A tryptophan on the face of a helix is the most distinctive feature of this site: a broad, flat aromatic surface in a stretch of chain that also carries acids, leucines and an alanine. The protein that bears it is the bacterial ribonuclease VapC, the toxin half of a toxin-antitoxin pair. The binder is a nanobody, a single antibody domain that meets its target mainly through three loops, CDR1, CDR2 and CDR3.

Target, ribonuclease VapC: MTAFVLDVSVTMAWCFEDESTDATWRLLDQLATDTALVPTIWAPEVANVLLVAERRRRLDRAQSRAFTARLLSLPIVVEGATRGHVLRTVLTLGRETGLAAYDAIYLDLAIRHDLPLATLDRSMRAAARKSRTRVLPS
Starting nanobody: QVQLQESGGGLVQAGGSLRLSCAASGSISSIYYMGWYRQAPGKEREFVAAIISGSRINYADSVKGRFTISRDNAKNTVYLQMNSLKPEDTAVYYCAVTLRGELARDYWGQGTQVTVSS

In silico complex, binder last:
Amino acid sequence: MTAFVLDVSVTMAWCFEDESTDATWRLLDQLATDTALVPTIWAPEVANVLLVAERRRRLDRAQSRAFTARLLSLPIVVEGATRGHVLRTVLTLGRETGLAAYDAIYLDLAIRHDLPLATLDRSMRAAARKSRTRVLPS
Amino acid sequence: QVQLQESGGGLVQAGGSLRLSCAASGSISSIYYMGWYRQAPGKEREFVAAIISGSRINYADSVKGRFTISRDNAKNTVYLQMNSLKPEDTAVYYCAVTLRGELARDYWGQGTQVTVSS
């Protein structure tokens, strides 16, 4: 069963102790039995956060390898969108919500699947609630 | 700091059984993953079995039906019951733990030797 659409902010809260809460760990626990859904941009975004963190010595390369290995073992399913869908529907959603396109693609995915959006980003949370999309953590 | 203490290794004849234990102690906030890996001489460390979030159990194909992993939550201890042992099971067995607050870090035991003679 698919539990939620997973944003990078929640993903990275699992990596960095100072960004984590009991609430973000409960989302990780759901993946013991359920799946998360992500757009194709999720992996490059995670990779970019890790590269920036390495340059700033927030973690080393061995820690990045451990974290990425863990993510690859989790039931995270990638769903792509056609370029037509992105350039029309997602673009329109971005205009309506004020979200950048790559944030709007997560909300679009949640709306299309009638799934909660798991994000810590305030703008994405606000946009999701206005779109009648559940937000996690609550 | 998490400390892991493995026990239960030893020498056993093919077809025999051993039970490994791994007790986690120290500053344990919340365990996400407890599992077993093994490394034979000249080979890479390989996955054996794990309990994820205290409920999901995974086994390597090579041990399915012969090994059983279990956990005592009150003691933060994971067990590996190894039955129908084969010489190819000979390895150092390592306990691994991952905490919910530190997915980028795995804690490892020092290992316990399992030797299966023919």

Residues are numbered sequentially along each chain shown, not by an antibody scheme. The tryptophan is Trp25 of the target. Its helical neighbours in sequence include Asp22, Leu28, Asp29, Leu31 and Ala32, and Asp34 follows in a loop. A second helical stretch supplies Gln63, Ala66, Phe67, Ala69, Arg70 and Ser73, with Leu74 and Pro75 in the loop after it. The site therefore offers greasy patches, acids and one prominent base. All structures and binding effects described here are calculated; no experiment has tested them. For the starting nanobody, the template for the first candidate, the modelling finds no dependable placement on the target, so its contacts cannot be read.

The first candidate carries p.Tyr33His in CDR1. With the template's placement unsettled, no contact can be assigned to Tyr33. Predicted affinity is essentially unchanged, and the template stays as it is. His33 has no dependable contacts either, so the structures do not explain the result.

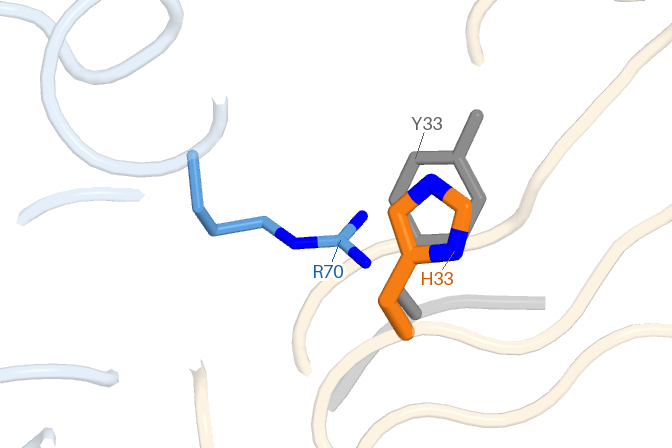
Close-up of p.Tyr33His near the target's Arg70, with the old side chain in gray, the new one in orange and the target's residue in blue. In every panel, a dashed line is a polar contact in that particular model; a bond that most other predictions lack is treated as absent in the text.

The second candidate carries p.Ser53Asp in CDR2, replacing a small polar residue with an acid. Ser53, too, has no contact that can be trusted in the template. The candidate is predicted to bind worse, and the mutation is dropped. The placement remains unsettled, so the cause stays open.

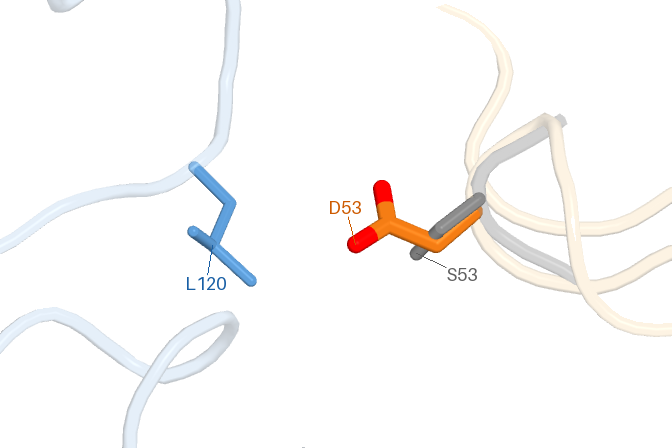
Close-up of p.Ser53Asp, with the old binder laid onto the new pose and the target's Leu120 drawn.

In the third candidate the mutation is p.Gly101Arg, in CDR3. Gly101 has no side chain to offer, and its surroundings in the template are undefined. The candidate is predicted to bind more tightly, and p.Gly101Arg becomes part of the template. A dependable interface now appears, in which Arg101 forms a salt bridge with the target's Asp22 and lies against Trp25. A likely reason is that a long, positively charged side chain suits an acid beside an aromatic surface.

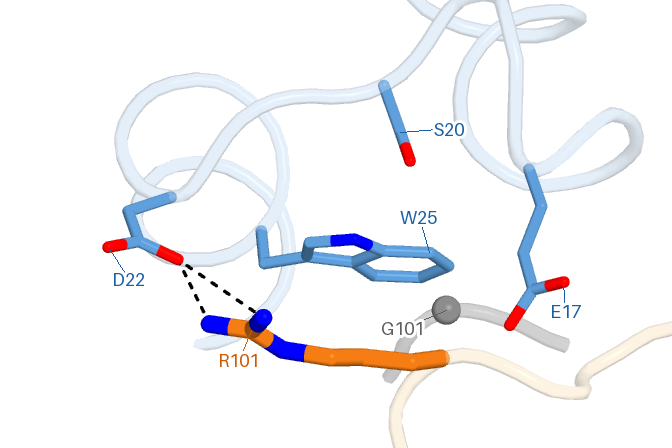
Close-up of p.Gly101Arg with the target's Glu17, Ser20, Asp22 and Trp25.

The next candidate combines p.Ser30Asn/p.Ser53Leu, one mutation in CDR1 and one in CDR2. In the template Ser30 makes no lasting contact with the target, while Ser53 rests against the target's Ala32. Together the mutations are expected to enhance affinity greatly, and both are carried forward. Leu53 now covers Leu31, Ala32 and Leu74 of the target, while Asn30 still makes no lasting contact. Added greasy surface at position 53 probably contributes, but the two mutations are not tested apart.

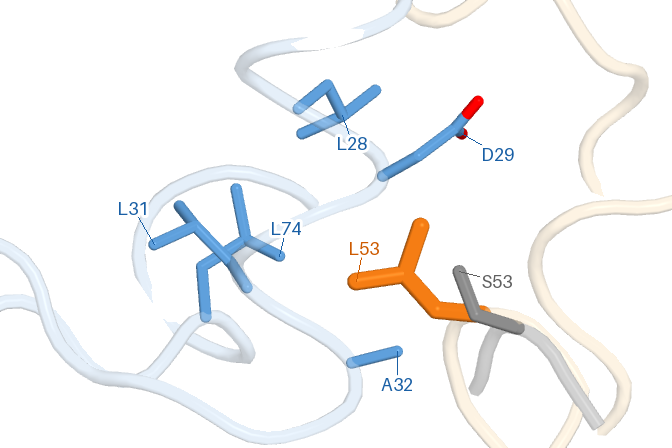
Close-up of p.Ser53Leu with the target's Leu28, Asp29, Leu31, Ala32 and Leu74.

Position 33 returns with p.Tyr33Asp. In the present template Tyr33 lies against the target's Arg70 and Ser73. Predicted affinity decreases sharply, and Tyr33 is kept. The dependable placement is lost, and no contact can be assigned to Asp33. Opposite charge alone evidently does not rescue the candidate; the likelier problem is the loss of the large aromatic side chain.

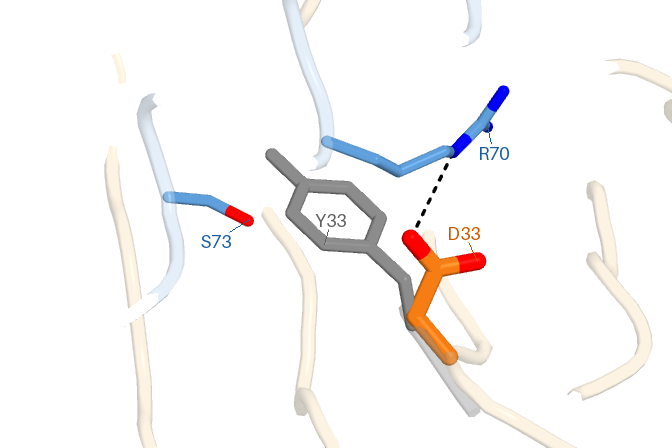
Close-up of p.Tyr33Asp with the target's Arg70 and Ser73.

The following candidate carries p.Glu102Ser in CDR3. Glu102 makes no lasting contact with the target. The change is predicted to leave binding much as it was, and the template is unchanged. The side chain of Ser102 hydrogen-bonds to the backbone of the target's Cys15, binder Arg100 moves onto Trp25, and the backbone of binder Leu103 bonds to that of Trp14. Against this, binder Arg101 exchanges its contacts with Asp22 and Trp25 for one with Glu17, and binder Ile52 leaves Ser73. Gains and losses may roughly cancel.

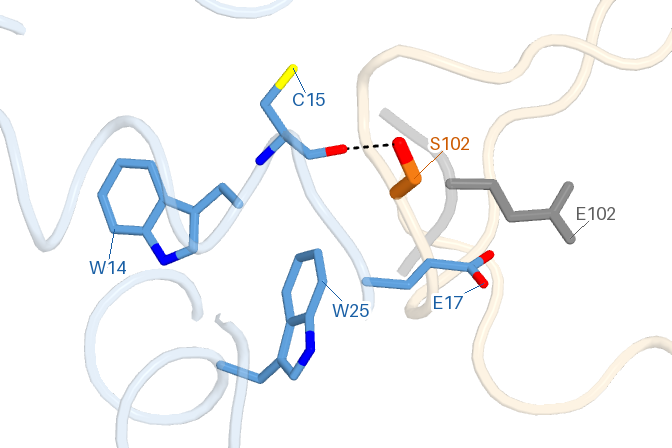
Close-up of p.Glu102Ser with the target's Trp14, Cys15, Glu17 and Trp25.

Another candidate at position 33 carries p.Tyr33Gln, which removes the aromatic ring that meets Arg70 and Ser73 but introduces no charge. It is predicted to bind more weakly, and the template keeps its tyrosine. Gln33 makes only slight contact with the target's Arg70. Elsewhere, binder Tyr37 loses its hydrogen bond to Arg70 and binder Arg101 its salt bridge with Asp22, while binder Asn30 and Arg100 gain contacts with Trp25. A smaller, non-aromatic side chain probably covers Arg70 less well.

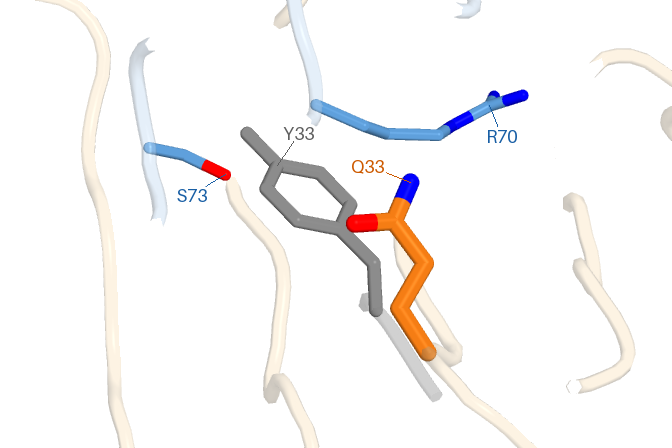
Close-up of p.Tyr33Gln with the target's Arg70 and Ser73.

At the far end of CDR3, the mutation is p.Asp106Trp. Asp106 forms a salt bridge with the target's Arg70. The candidate is predicted to bind far worse, and Asp106 remains in the template. No dependable placement survives, so Trp106 has no contacts to describe. The bulk of tryptophan is a plausible obstacle here, although the salt bridge is lost as well.

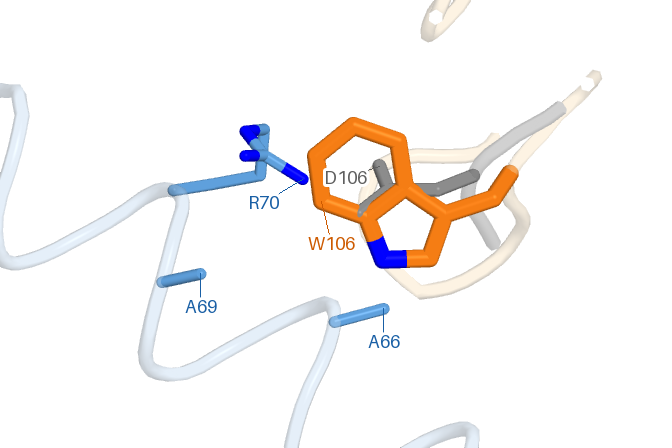
Close-up of p.Asp106Trp with the target's Ala66, Ala69 and Arg70.

Position 33 is also tested with p.Tyr33Glu, an acid one carbon longer than aspartate, in place of the tyrosine that covers Arg70 and Ser73. The mutation is predicted to impair binding severely and is not carried forward. Glu33 has no dependable contacts. As with aspartate, the likely loss is the aromatic surface, which a negative charge does not replace.

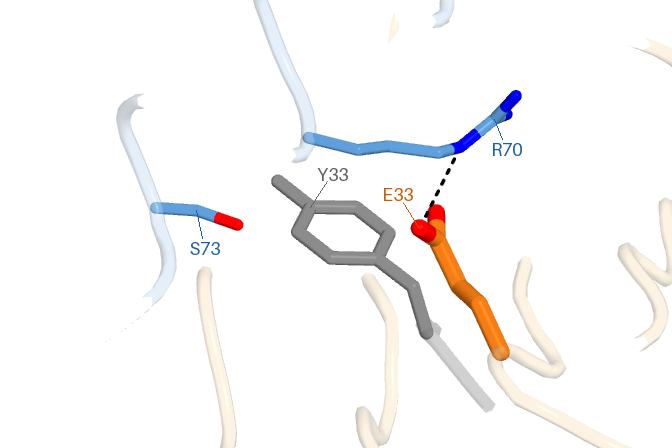
Close-up of p.Tyr33Glu with the target's Arg70 and Ser73.

In CDR2, the next candidate carries p.Arg56Met. The side chain of Arg56 hydrogen-bonds to the backbone of the target's Leu31, Ala32 and Asp34, and also lies against Ala32 and Pro75. The mutation is expected to reduce affinity, and the arginine stays. Met56 keeps the contacts with Ala32 and Pro75 but not the hydrogen bonds, and binder Leu53 loses its contact with Leu31. Methionine can supply greasy surface but not arginine's polar bonds, which probably accounts for much of the loss.

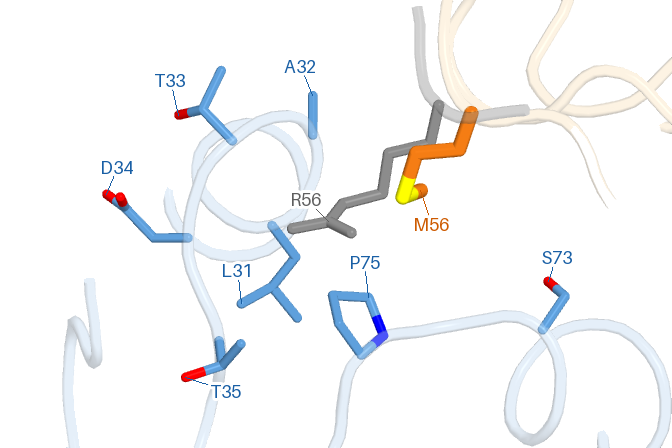
Close-up of p.Arg56Met with the target's Leu31, Ala32, Thr33, Asp34, Thr35, Ser73 and Pro75.

Two CDR3 mutations come together in p.Thr98Ile/p.Arg101Gly. Thr98 hydrogen-bonds to the target's Arg70 and lies against it; Arg101 has its salt bridge with Asp22 and its contact with Trp25. The pair is predicted to bind much more weakly, and neither mutation enters the template. No dependable contacts remain for either new residue. Both changes remove polar or charged groups that the template uses, but their separate shares cannot be told.

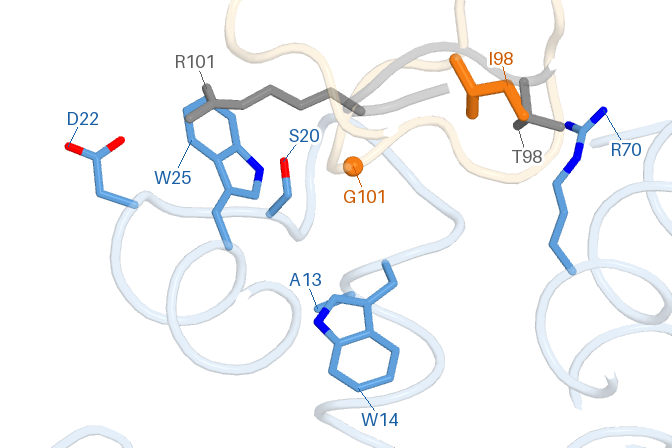
Close-up of p.Thr98Ile/p.Arg101Gly with the target's Ala13, Trp14, Ser20, Asp22, Trp25 and Arg70.

At position 53 of CDR2, the candidate now carries p.Leu53Trp. Leu53 covers the target's Leu31, Ala32 and Leu74. Predicted affinity falls steeply, and leucine is retained. Trp53 makes only a marginal contact with Ala32. Both side chains are largely nonpolar, so the greater size of tryptophan is the likely difficulty.

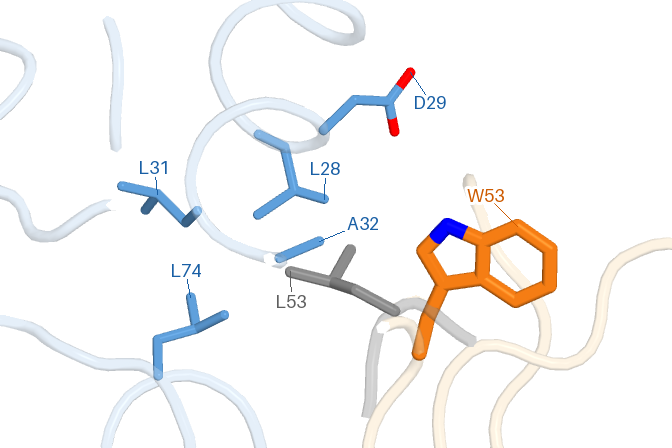
Close-up of p.Leu53Trp with the target's Leu28, Asp29, Leu31, Ala32 and Leu74.

The CDR3 mutation p.Leu103Ser follows. Leu103 sits among the target's Trp25, Leu28 and Phe67. The candidate is predicted to bind far more weakly, so the template keeps Leu103. Ser103 has no dependable contacts. A small polar side chain probably cannot replace leucine's greasy surface among these residues.

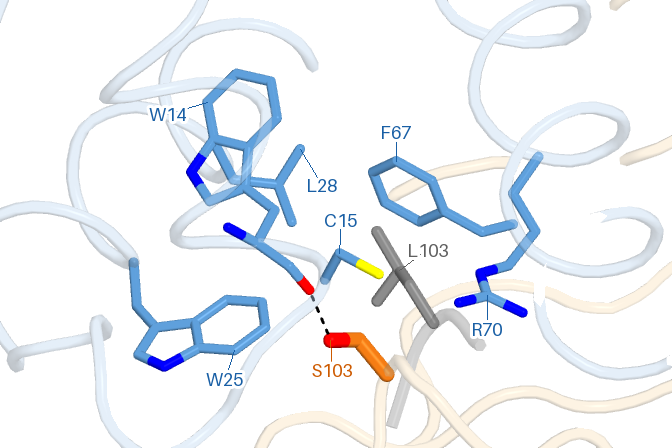
Close-up of p.Leu103Ser with the target's Trp14, Cys15, Trp25, Leu28, Phe67 and Arg70.

In CDR1, p.Tyr32Phe removes a single hydroxyl group. Tyr32 lies against the target's Leu28. The mutation is predicted to improve binding, and Phe32 joins the template. It still meets Leu28 and now also touches Arg70 and Leu74. The less polar ring probably suits the leucines better.

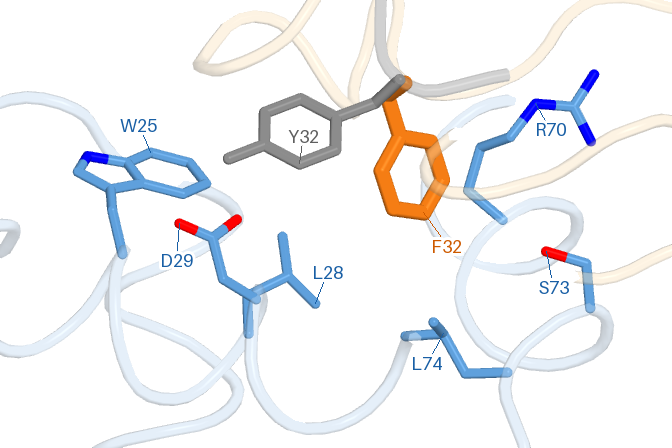
Close-up of p.Tyr32Phe with the target's Trp25, Leu28, Asp29, Arg70, Ser73 and Leu74.

The next candidate carries p.Ser55Val/p.Arg105Leu, in CDR2 and CDR3. The side chain of Ser55 hydrogen-bonds to the backbone of the target's Ala32, whereas Arg105 only grazes Ala66. Predicted affinity is about level with the template, which does not change. Val55 lies against Ala32 without the hydrogen bond, Leu105 still only grazes Ala66, and binder Arg56 loses a hydrogen bond to the backbone of Thr33. New nonpolar contact may offset the lost polar ones, though the pair cannot be separated.

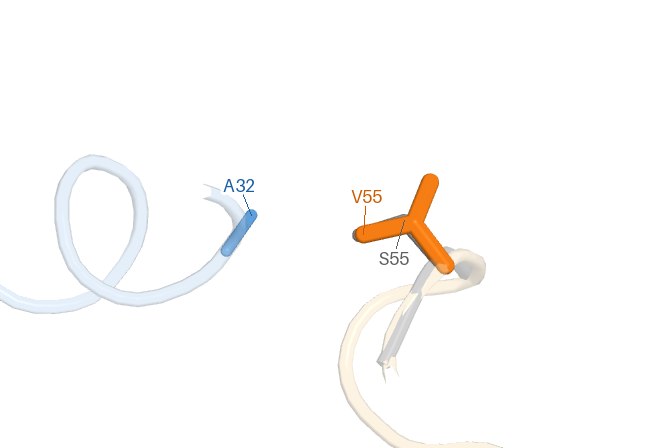
Close-up of p.Ser55Val with the target's Ala32.

Position 98 of CDR3 is now changed alone, by p.Thr98Asn. Thr98 hydrogen-bonds to the target's Arg70 and lies against it. The candidate is predicted to bind less tightly, and threonine stays. Asn98 makes the same kinds of contact with Arg70, so the listed contacts do not explain the loss.

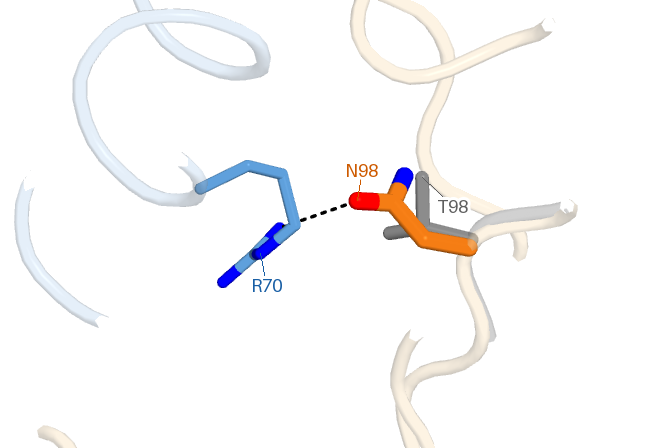
Close-up of p.Thr98Asn with the target's Arg70.

In CDR2, p.Asn58Leu replaces a polar side chain that hydrogen-bonds to the backbone of the target's Ser73. No real change in affinity is predicted, and the template keeps Asn58. Leu58 lies against Ser73 instead, while binder Arg56 loses its bond to the backbone of Thr33. As at position 55, nonpolar contact may make up for lost hydrogen bonding.

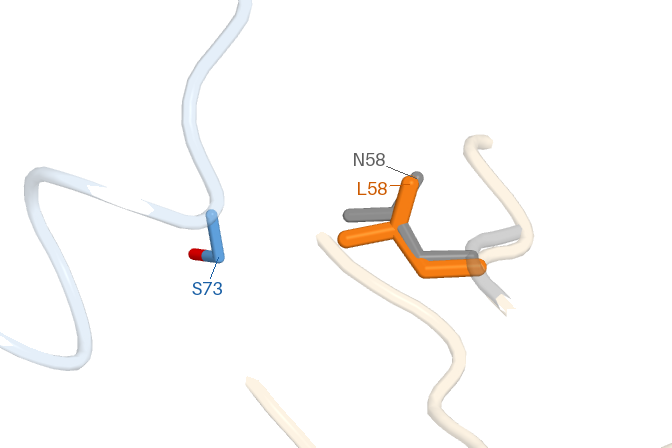
Close-up of p.Asn58Leu with the target's Ser73.

The last candidate carries p.Asp106Thr in CDR3. Asp106 holds the target's Arg70 through a salt bridge. The candidate is predicted to bind better, and the mutation is accepted. Thr106 forms a hydrogen bond with Arg70 in place of the salt bridge. A compact polar side chain evidently serves here without a full charge, though the contacts alone do not show why it ranks above aspartate.

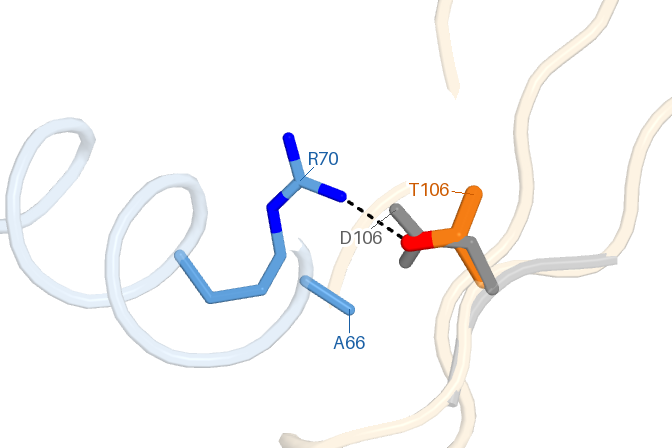
Close-up of p.Asp106Thr with the target's Ala66 and Arg70.

This last candidate is the best overall, and its predicted affinity is far above that of the starting nanobody. It carries p.Ser30Asn, p.Tyr32Phe, p.Ser53Leu, p.Gly101Arg and p.Asp106Thr, and its modelled placement is dependable.

Final nanobody: QVQLQESGGGLVQAGGSLRLSCAASGSISNIFYMGWYRQAPGKEREFVAAIILGSRINYADSVKGRFTISRDNAKNTVYLQMNSLKPEDTAVYYCAVTLRRELARTYWGQGTQVTVSS

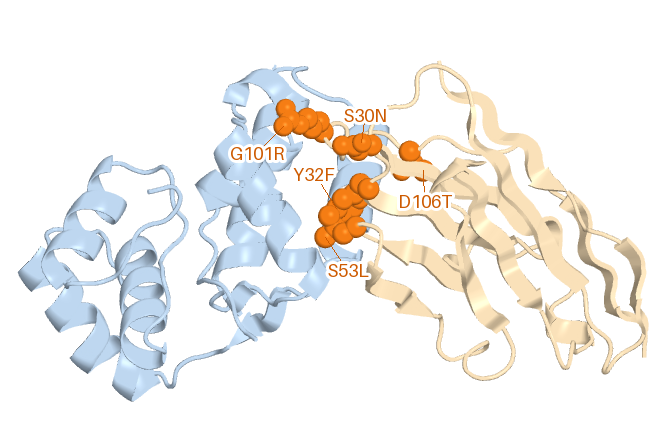
The whole final complex, with the target in pale blue, the binder in pale orange and the side chains that differ from the start shown as orange spheres.

What the predictions favor is a binder that combines greasy contacts with well-placed polar ones. Against the target's Trp25 and Phe67, position 103 calls for leucine, and serine there is costly. Position 32 favors phenylalanine over tyrosine, against Leu28, Arg70 and Leu74. At position 53, leucine suits Leu31 and Ala32 and tryptophan appears too large; leucine's own share of the gain is uncertain, because it arrives with Asn30.

Around Arg70, the predictions favor Tyr33, whose aromatic side chain neither acids nor glutamine replace; histidine was tried only before the placement settled, so it remains an open question. Position 98 favors threonine over asparagine, for reasons the contacts do not show. Position 106 favors compact, polar threonine over aspartate, and tryptophan is best avoided. A negative charge facing Arg70 is thus no guarantee of a gain.

On the acidic side, arginine at 101 is favored over glycine on the starting template and can pair with Asp22; Arg100 pairs with Asp29 in the final model. Arg56 is worth keeping for its hydrogen bonds to the target's backbone around Leu31 and Ala32. Positions 58 and 102 tolerate the single changes tried, as does 55 when changed together with 105, so they look like places to adjust other properties rather than to seek affinity.